Student: This site mixes exposed aromatic and aliphatic side chains with charged ones. How can a binder cover the greasy parts while satisfying the polar groups around them? The target is the antitoxin Xre/MbcA/ParS toxin-binding domain-containing protein from Mycobacteriaceae.

Its sequence is: MLGSFDEAVGPFYDADGVARRMRLTTQTVRRRAQSHRLLACPTAEGRLVFPVFQFNPDGTAVAGLEHVLTALASGTQDRWQVALWLSTPNDQFNGRTPCDALKAGASVAVQSVAEQTADRWRH

The starting minibinder, 68 residues long, is: SLLERRKREFESAAEEFLKNPTEETLEKFKSSSYKLMKQMRKEPGVTAKELLKYFQLYERILFDYSQQ

Tutor: The binder presents both kinds of chemistry, mainly from its second and third helices. Every structure and outcome here comes from a structural model, so each is a plausible prediction that no measurement has verified. We compare each variant with the reference, meaning the best design so far.

Student: What happens with P44D and L62R? The binder's loop residue P44 has no steady target contact, while L62, in helix 3, rests against target R120.

Tutor: The pair is predicted to be very damaging, and no reliable bound arrangement emerges. An arginine beside target R120 may be repelled, but the loop substitution could also contribute.

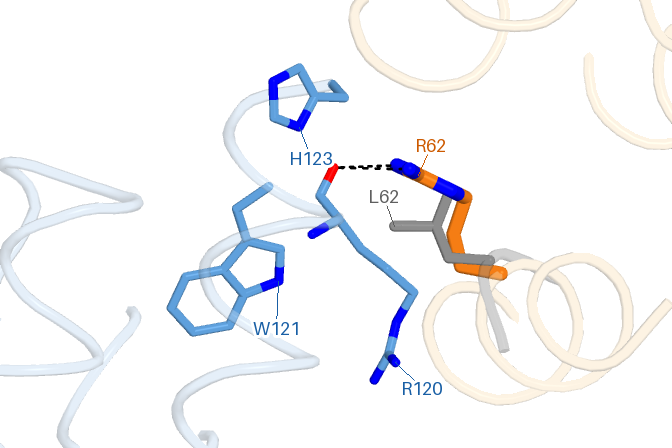
Binder substitution L62R near target R120, W121 and H123, with the old side chain gray, the new one orange and target residues blue. These views use one predicted model apiece and draw its polar contacts as dashes; the text follows the consensus of the predictions, so the two can differ.

Student: And F55V? That helix 3 phenylalanine lies against target L84, W85 and T88.

Tutor: This is expected to reduce affinity sharply, leaving the binder's placement uncertain. Valine is probably too short to cover the hydrophobic patch that the ring spans.

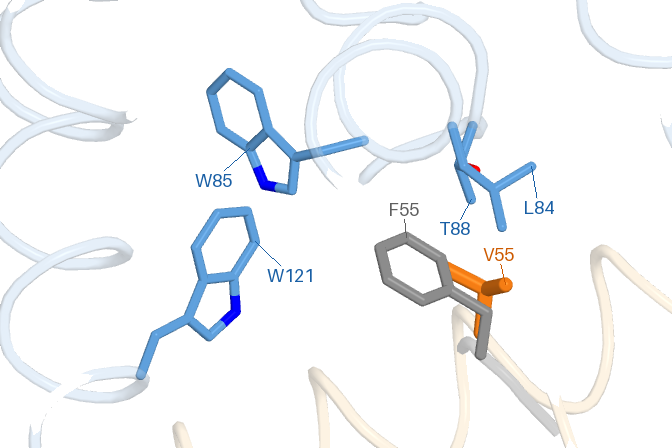
F55V beside target L84, W85, T88 and W121.

Student: What about K30Y, Y34T and L62V together? In binder helix 2, K30 hydrogen-bonds to the backbone of target R120 and R122, and Y34 to that of W121. Binder L62 contacts target R120.

Tutor: They are predicted to be severely damaging, with no convincing complex. Losing the backbone hydrogen bonds is a plausible cause, though the three effects cannot be separated. The starting design remains the reference.

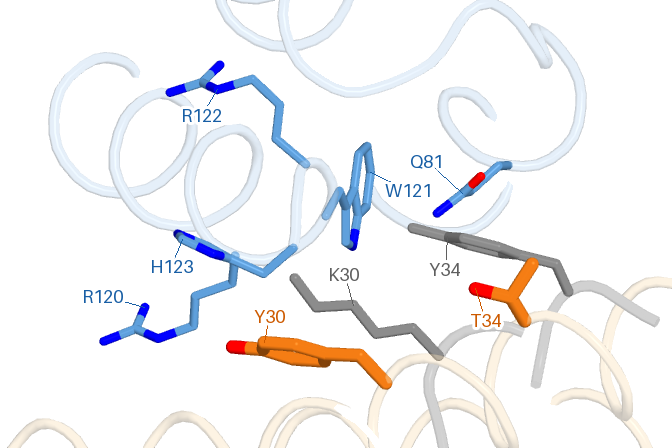
K30Y and Y34T with target Q81, R120, W121, R122 and H123.

Student: Binder E59, in helix 3, both hydrogen-bonds to target W121 and packs against it. How does E59N fare?

Tutor: It is predicted to be advantageous, and this variant becomes the reference. Asparagine keeps the hydrogen bond without the packing, while binder F55 gains contact with target Q81, and binder F63 with target R120. A shorter, neutral side chain may let the helix settle closer without burying a charge.

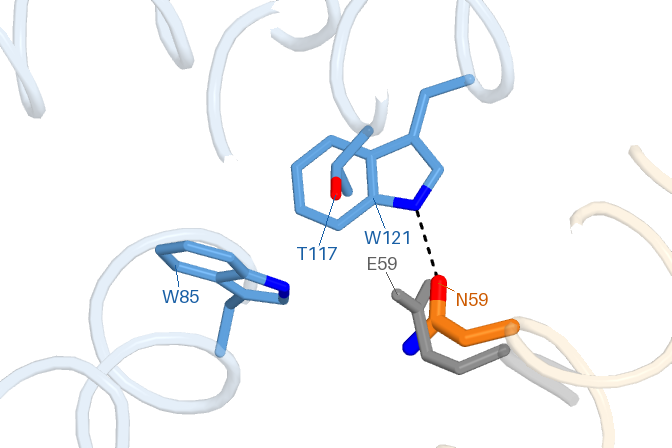
E59N alongside target W85, T117 and W121.

Student: With N59 in place, what does L62P do to the leucine touching target R120?

Tutor: A large loss of affinity is expected, and the binding arrangement is unresolved. Proline lacks the backbone hydrogen that helical bonding needs, so it probably distorts helix 3.

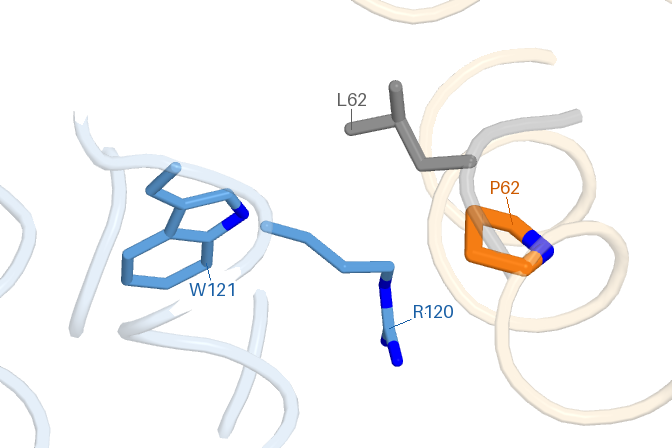
L62P next to target R120 and W121.

Student: Binder Y58, also in helix 3, leans on target W121. What comes of Y58W?

Tutor: It is predicted to be highly damaging. The tryptophan still meets target W121 and also reaches Q81, but binder F55 loses its own contact with Q81. The larger ring may crowd its neighbor out of position.

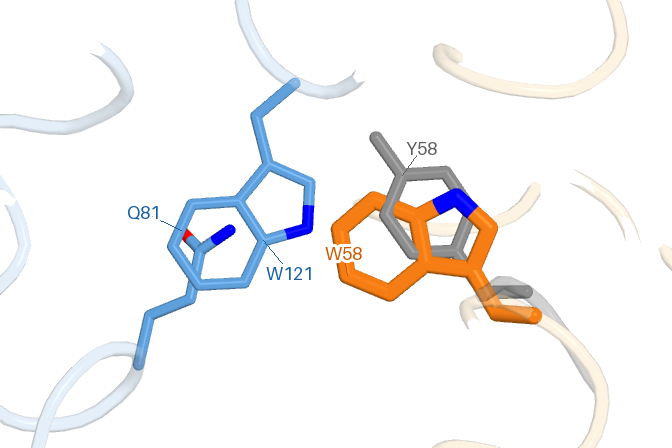
Y58W with target Q81 and W121.

Student: How about K30W with F55W? The lysine bonds to the backbone of target R120, and the phenylalanine now touches target Q81, L84, W85, T88 and W121.

Tutor: Together they are expected to reduce affinity greatly, and no dependable complex results. Tryptophan may be too bulky for the space F55 fills, or the lysine's hydrogen bond may be missed.

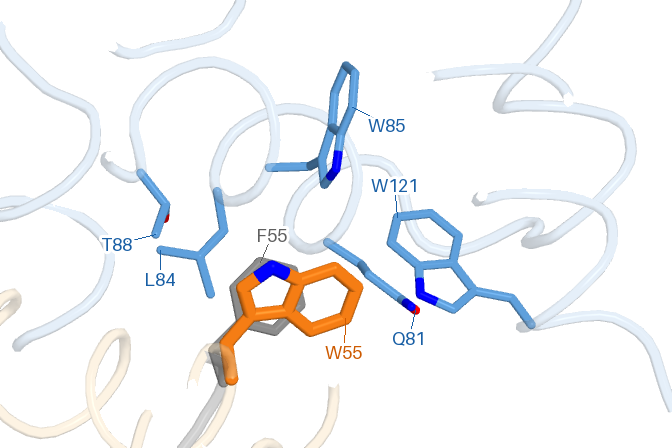
F55W, overlaid on the earlier design's pose, among target Q81, L84, W85, T88 and W121.

Student: Suppose L62F alone puts a ring where leucine meets target R120?

Tutor: That is predicted to be strongly damaging, with no trustworthy placement. Both residues are hydrophobic, so the leucine's size and shape probably matter.

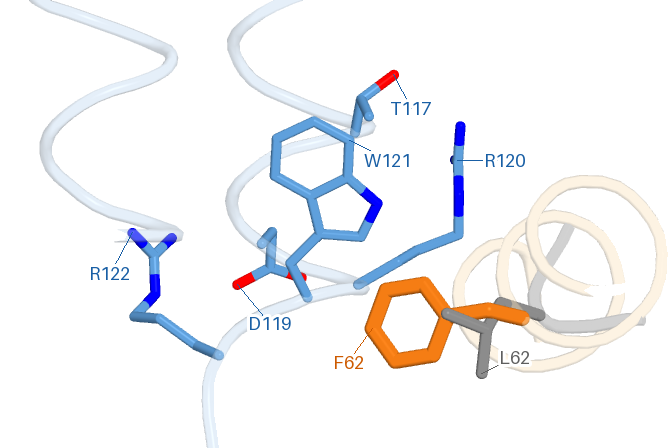
L62F, overlaid on the earlier design's pose, near target T117, D119, R120, W121 and R122.

Student: What of K30M and S66Y? Both original residues engage target R120, K30 by bonding to its backbone and S66 by packing from the end of helix 3.

Tutor: Affinity is expected to fall steeply, and the new contacts cannot be assigned. Methionine resembles lysine in length but cannot donate its hydrogen bond, which may explain the result, as may the tyrosine's bulk.

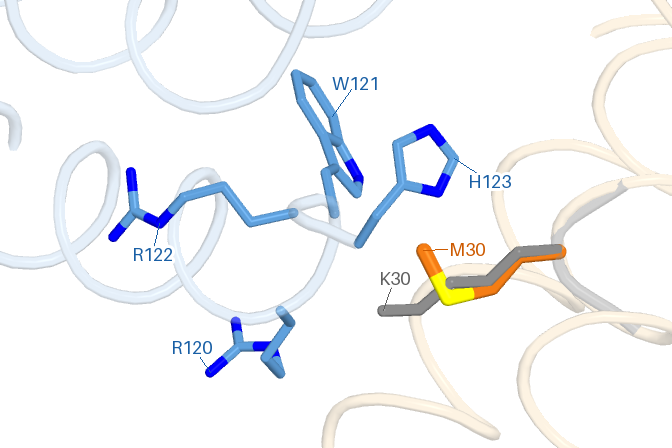
K30M, overlaid on the earlier design's pose, beside target R120, W121, R122 and H123.

Student: And F55Y with N59E? Binder F55 covers the patch around target L84 and W85, while N59 bonds to target W121.

Tutor: This variant is predicted to be damaging, so the E59N design stays the reference. The tyrosine retains only target L84 and T88, and the glutamate again bonds to and packs against W121. Binder Q56 loses its bond to the target's P89 backbone, and binder Y58 and F63 lose target W121 and R120, respectively. Undoing E59N probably costs something, and the added hydroxyl may suit the hydrophobic patch poorly.

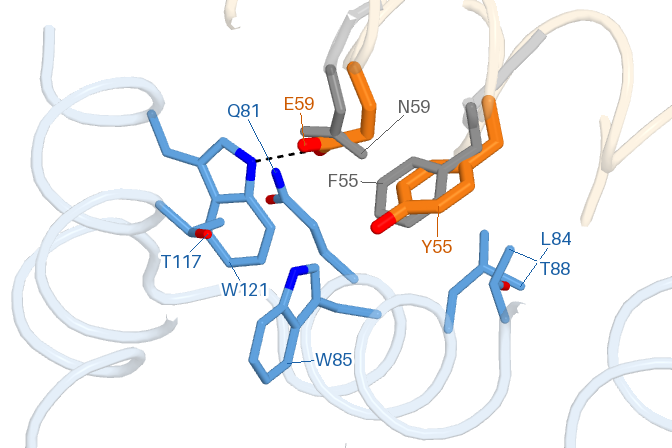
F55Y and N59E with target Q81, L84, W85, T88, T117 and W121.

Student: What do V46A and F63L do? The binder's loop valine contacts target S4, and its helix 3 phenylalanine contacts target Q92 and R120.

Tutor: They are expected to enhance affinity, and both enter the reference. Alanine only grazes S4, while leucine keeps both of the ring's partners. Leucine might fit more comfortably between those long polar side chains, but the contacts do not explain the gain or show which substitution supplies it.

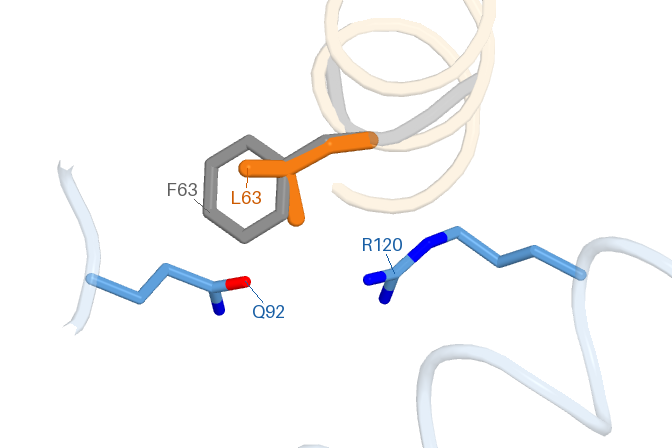
F63L near target Q92 and R120.

Student: How do E27R, L51M and Y58I fare? Binder E27, in helix 2, just brushes target H123. In helix 3, L51 sits against target S4, F5 and L84, and Y58 against W121.

Tutor: The combination is predicted to be very damaging, without a credible bound structure. It reverses a charge, reshapes a hydrophobic contact and removes an aromatic ring, and any of these could be responsible.

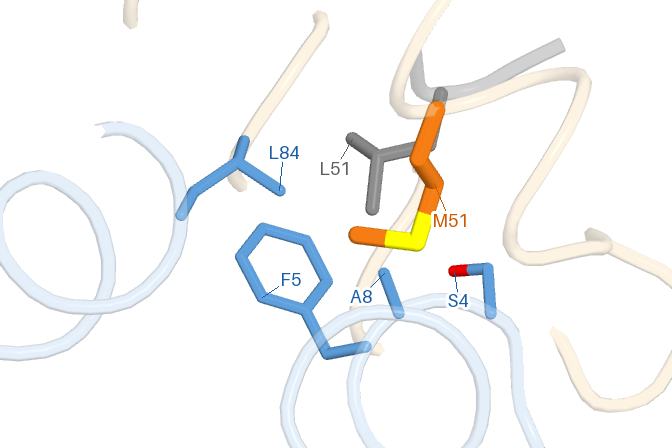
L51M, overlaid on the earlier design's pose, with target S4, F5, A8 and L84.

Student: What about M40F, T47S and L52V? Binder M40, in helix 2, bonds through its backbone to target S4, loop residue T47 lightly touches that serine, and L52, in helix 3, contacts target T88.

Tutor: These are predicted to be advantageous, and all three join the reference. F40 keeps the backbone bond, S47 keeps the light touch, and V52 only skims target A8 and T88. Binder A48 gains packing against target S4. The smaller side chains may let this end sit closer, though no substitution can be credited individually.

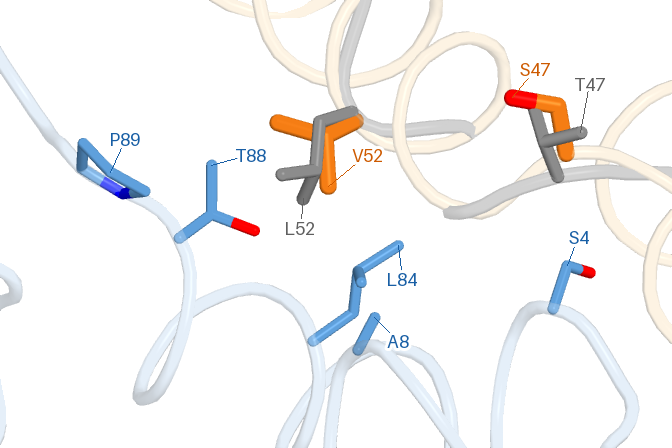
L52V and T47S with target S4, A8, L84, T88 and P89.

Student: In binder helix 2, M37 has only marginal contact with target F5 and Q81, while R41 lies against target F5 and W80 and forms a salt bridge with D78. What follows from M37Q and R41I?

Tutor: They are expected to reduce affinity substantially. Glutamine packs against target F5 and Q81, and binder F40 also reaches F5, but isoleucine keeps only F5 of the arginine's partners. Binder E27 and L63 lose their packing with target H123 and R120, respectively. The added contacts probably cannot replace arginine's combination of reach and charge.

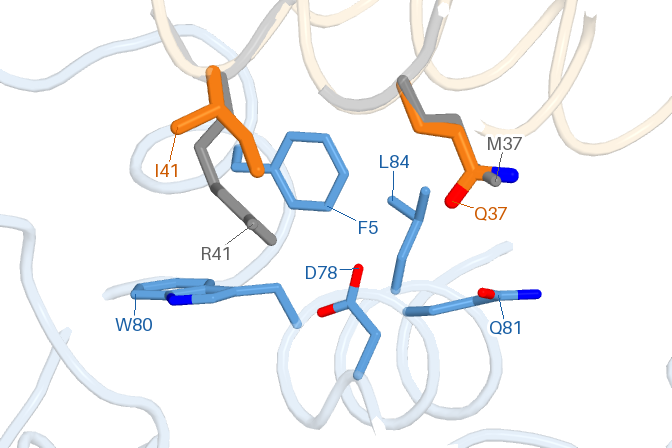
R41I and M37Q near target F5, D78, W80, Q81 and L84.

Student: And R60W with L62Q? In helix 3, R60 forms a salt bridge with target D91, and L62 rests on target R120.

Tutor: The pair is predicted to be severely damaging. Tryptophan finds no steady partner, although glutamine keeps the R120 packing and bonds to its backbone. Binder K30 trades target R122 for H123, which binder E27 releases. The lost salt bridge is a likely cause, but this rearrangement may matter too.

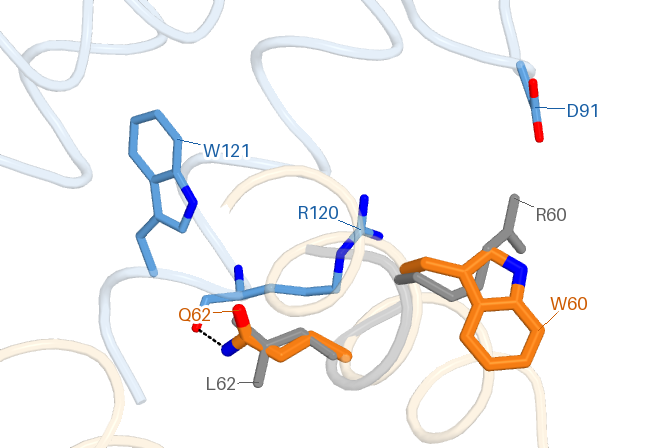
L62Q and R60W beside target D91, R120 and W121.

Student: What happens with R41Y, Y58P and L63I? The arginine engages target F5, D78 and W80, the tyrosine W121, and the leucine Q92 and R120.

Tutor: A major drop in affinity is expected, with no well-defined complex. Proline within helix 3 and removal of the salt bridge are both reasonable suspects.

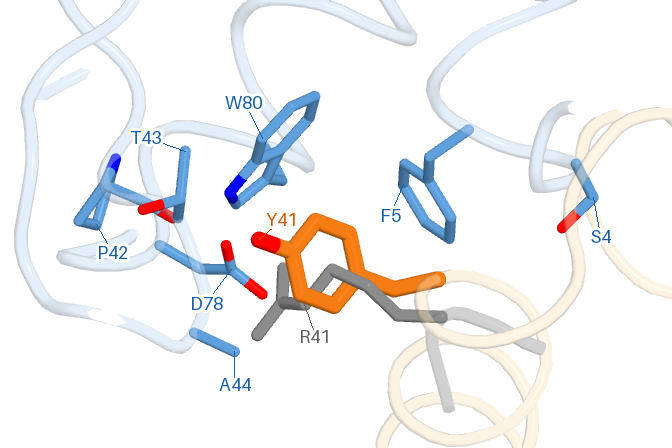
R41Y, overlaid on the earlier design's pose, among target S4, F5, P42, T43, A44, D78 and W80.

Student: How about L51Y, N59S and L63Y? Binder L51 touches target S4, F5 and L84, N59 bonds to target W121, and L63 meets target Q92 and R120.

Tutor: This variant is predicted to be highly damaging. Y51 exchanges target S4 for A8, S59 has no lasting contact, and Y63 keeps only Q92. Binder F55 loses target Q81 and W121, and binder Y58 also loses W121. Serine may be too short for the hydrogen bond, while the tyrosines may lift the helix away.

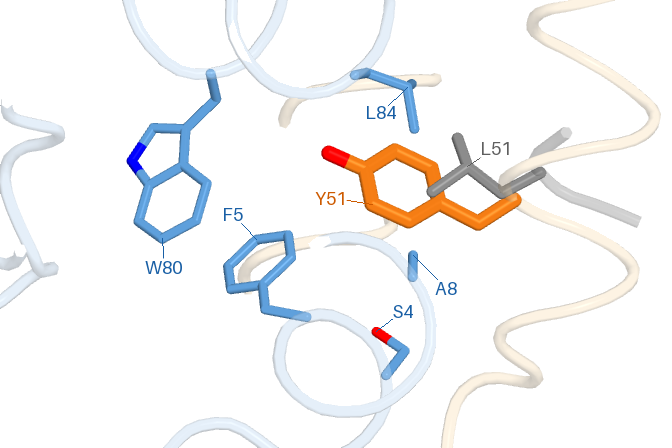
L51Y with target S4, F5, A8, W80 and L84.

Student: Which design comes out best overall?

Tutor: The one carrying M40F, V46A, T47S, L52V, E59N and F63L, which together are expected to enhance affinity greatly over the start.

Its sequence is: SLLERRKREFESAAEEFLKNPTEETLEKFKSSSYKLMKQFRKEPGASAKELVKYFQLYNRILLDYSQQ

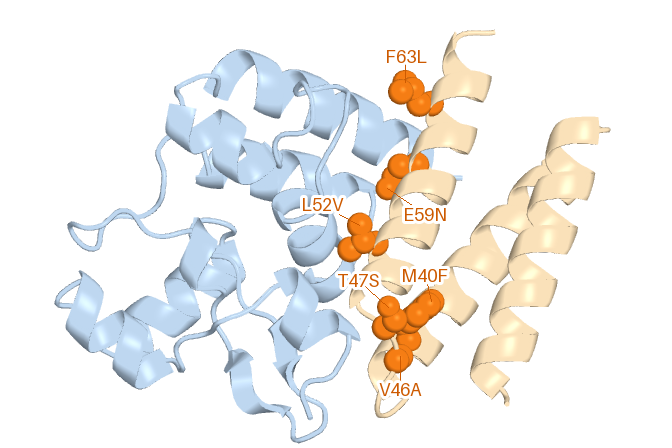
The whole final complex, with the target pale blue, the binder pale orange and side chains that differ from the start as orange spheres.

Student: So what does this target want from a binder?

Tutor: The predictions favor closely sized side chains along binder helix 3. The clearest evidence, from single substitutions, supports phenylalanine at 55 over target L84, W85 and T88, tyrosine at 58 and a neutral, hydrogen-bonding asparagine at 59 against target W121, and leucine at 62 against target R120. Leucines at binder positions 51 and 63 extend this surface.

Around it, the predictions favor salt bridges from binder R41 and R60 to target D78 and D91, and hydrogen bonds from binder K30 and Y34 to the target's backbone at R120 to R122. Support for these, as for positions 51 and 63, comes from combined substitutions and is less certain.

The binder's loop around positions 46 and 47 appears to tolerate smaller residues. The predictions argue against proline in helix 3, valine at 55, bulkier rings at 55, 58 or 62, and trading the salt bridges for hydrophobic side chains.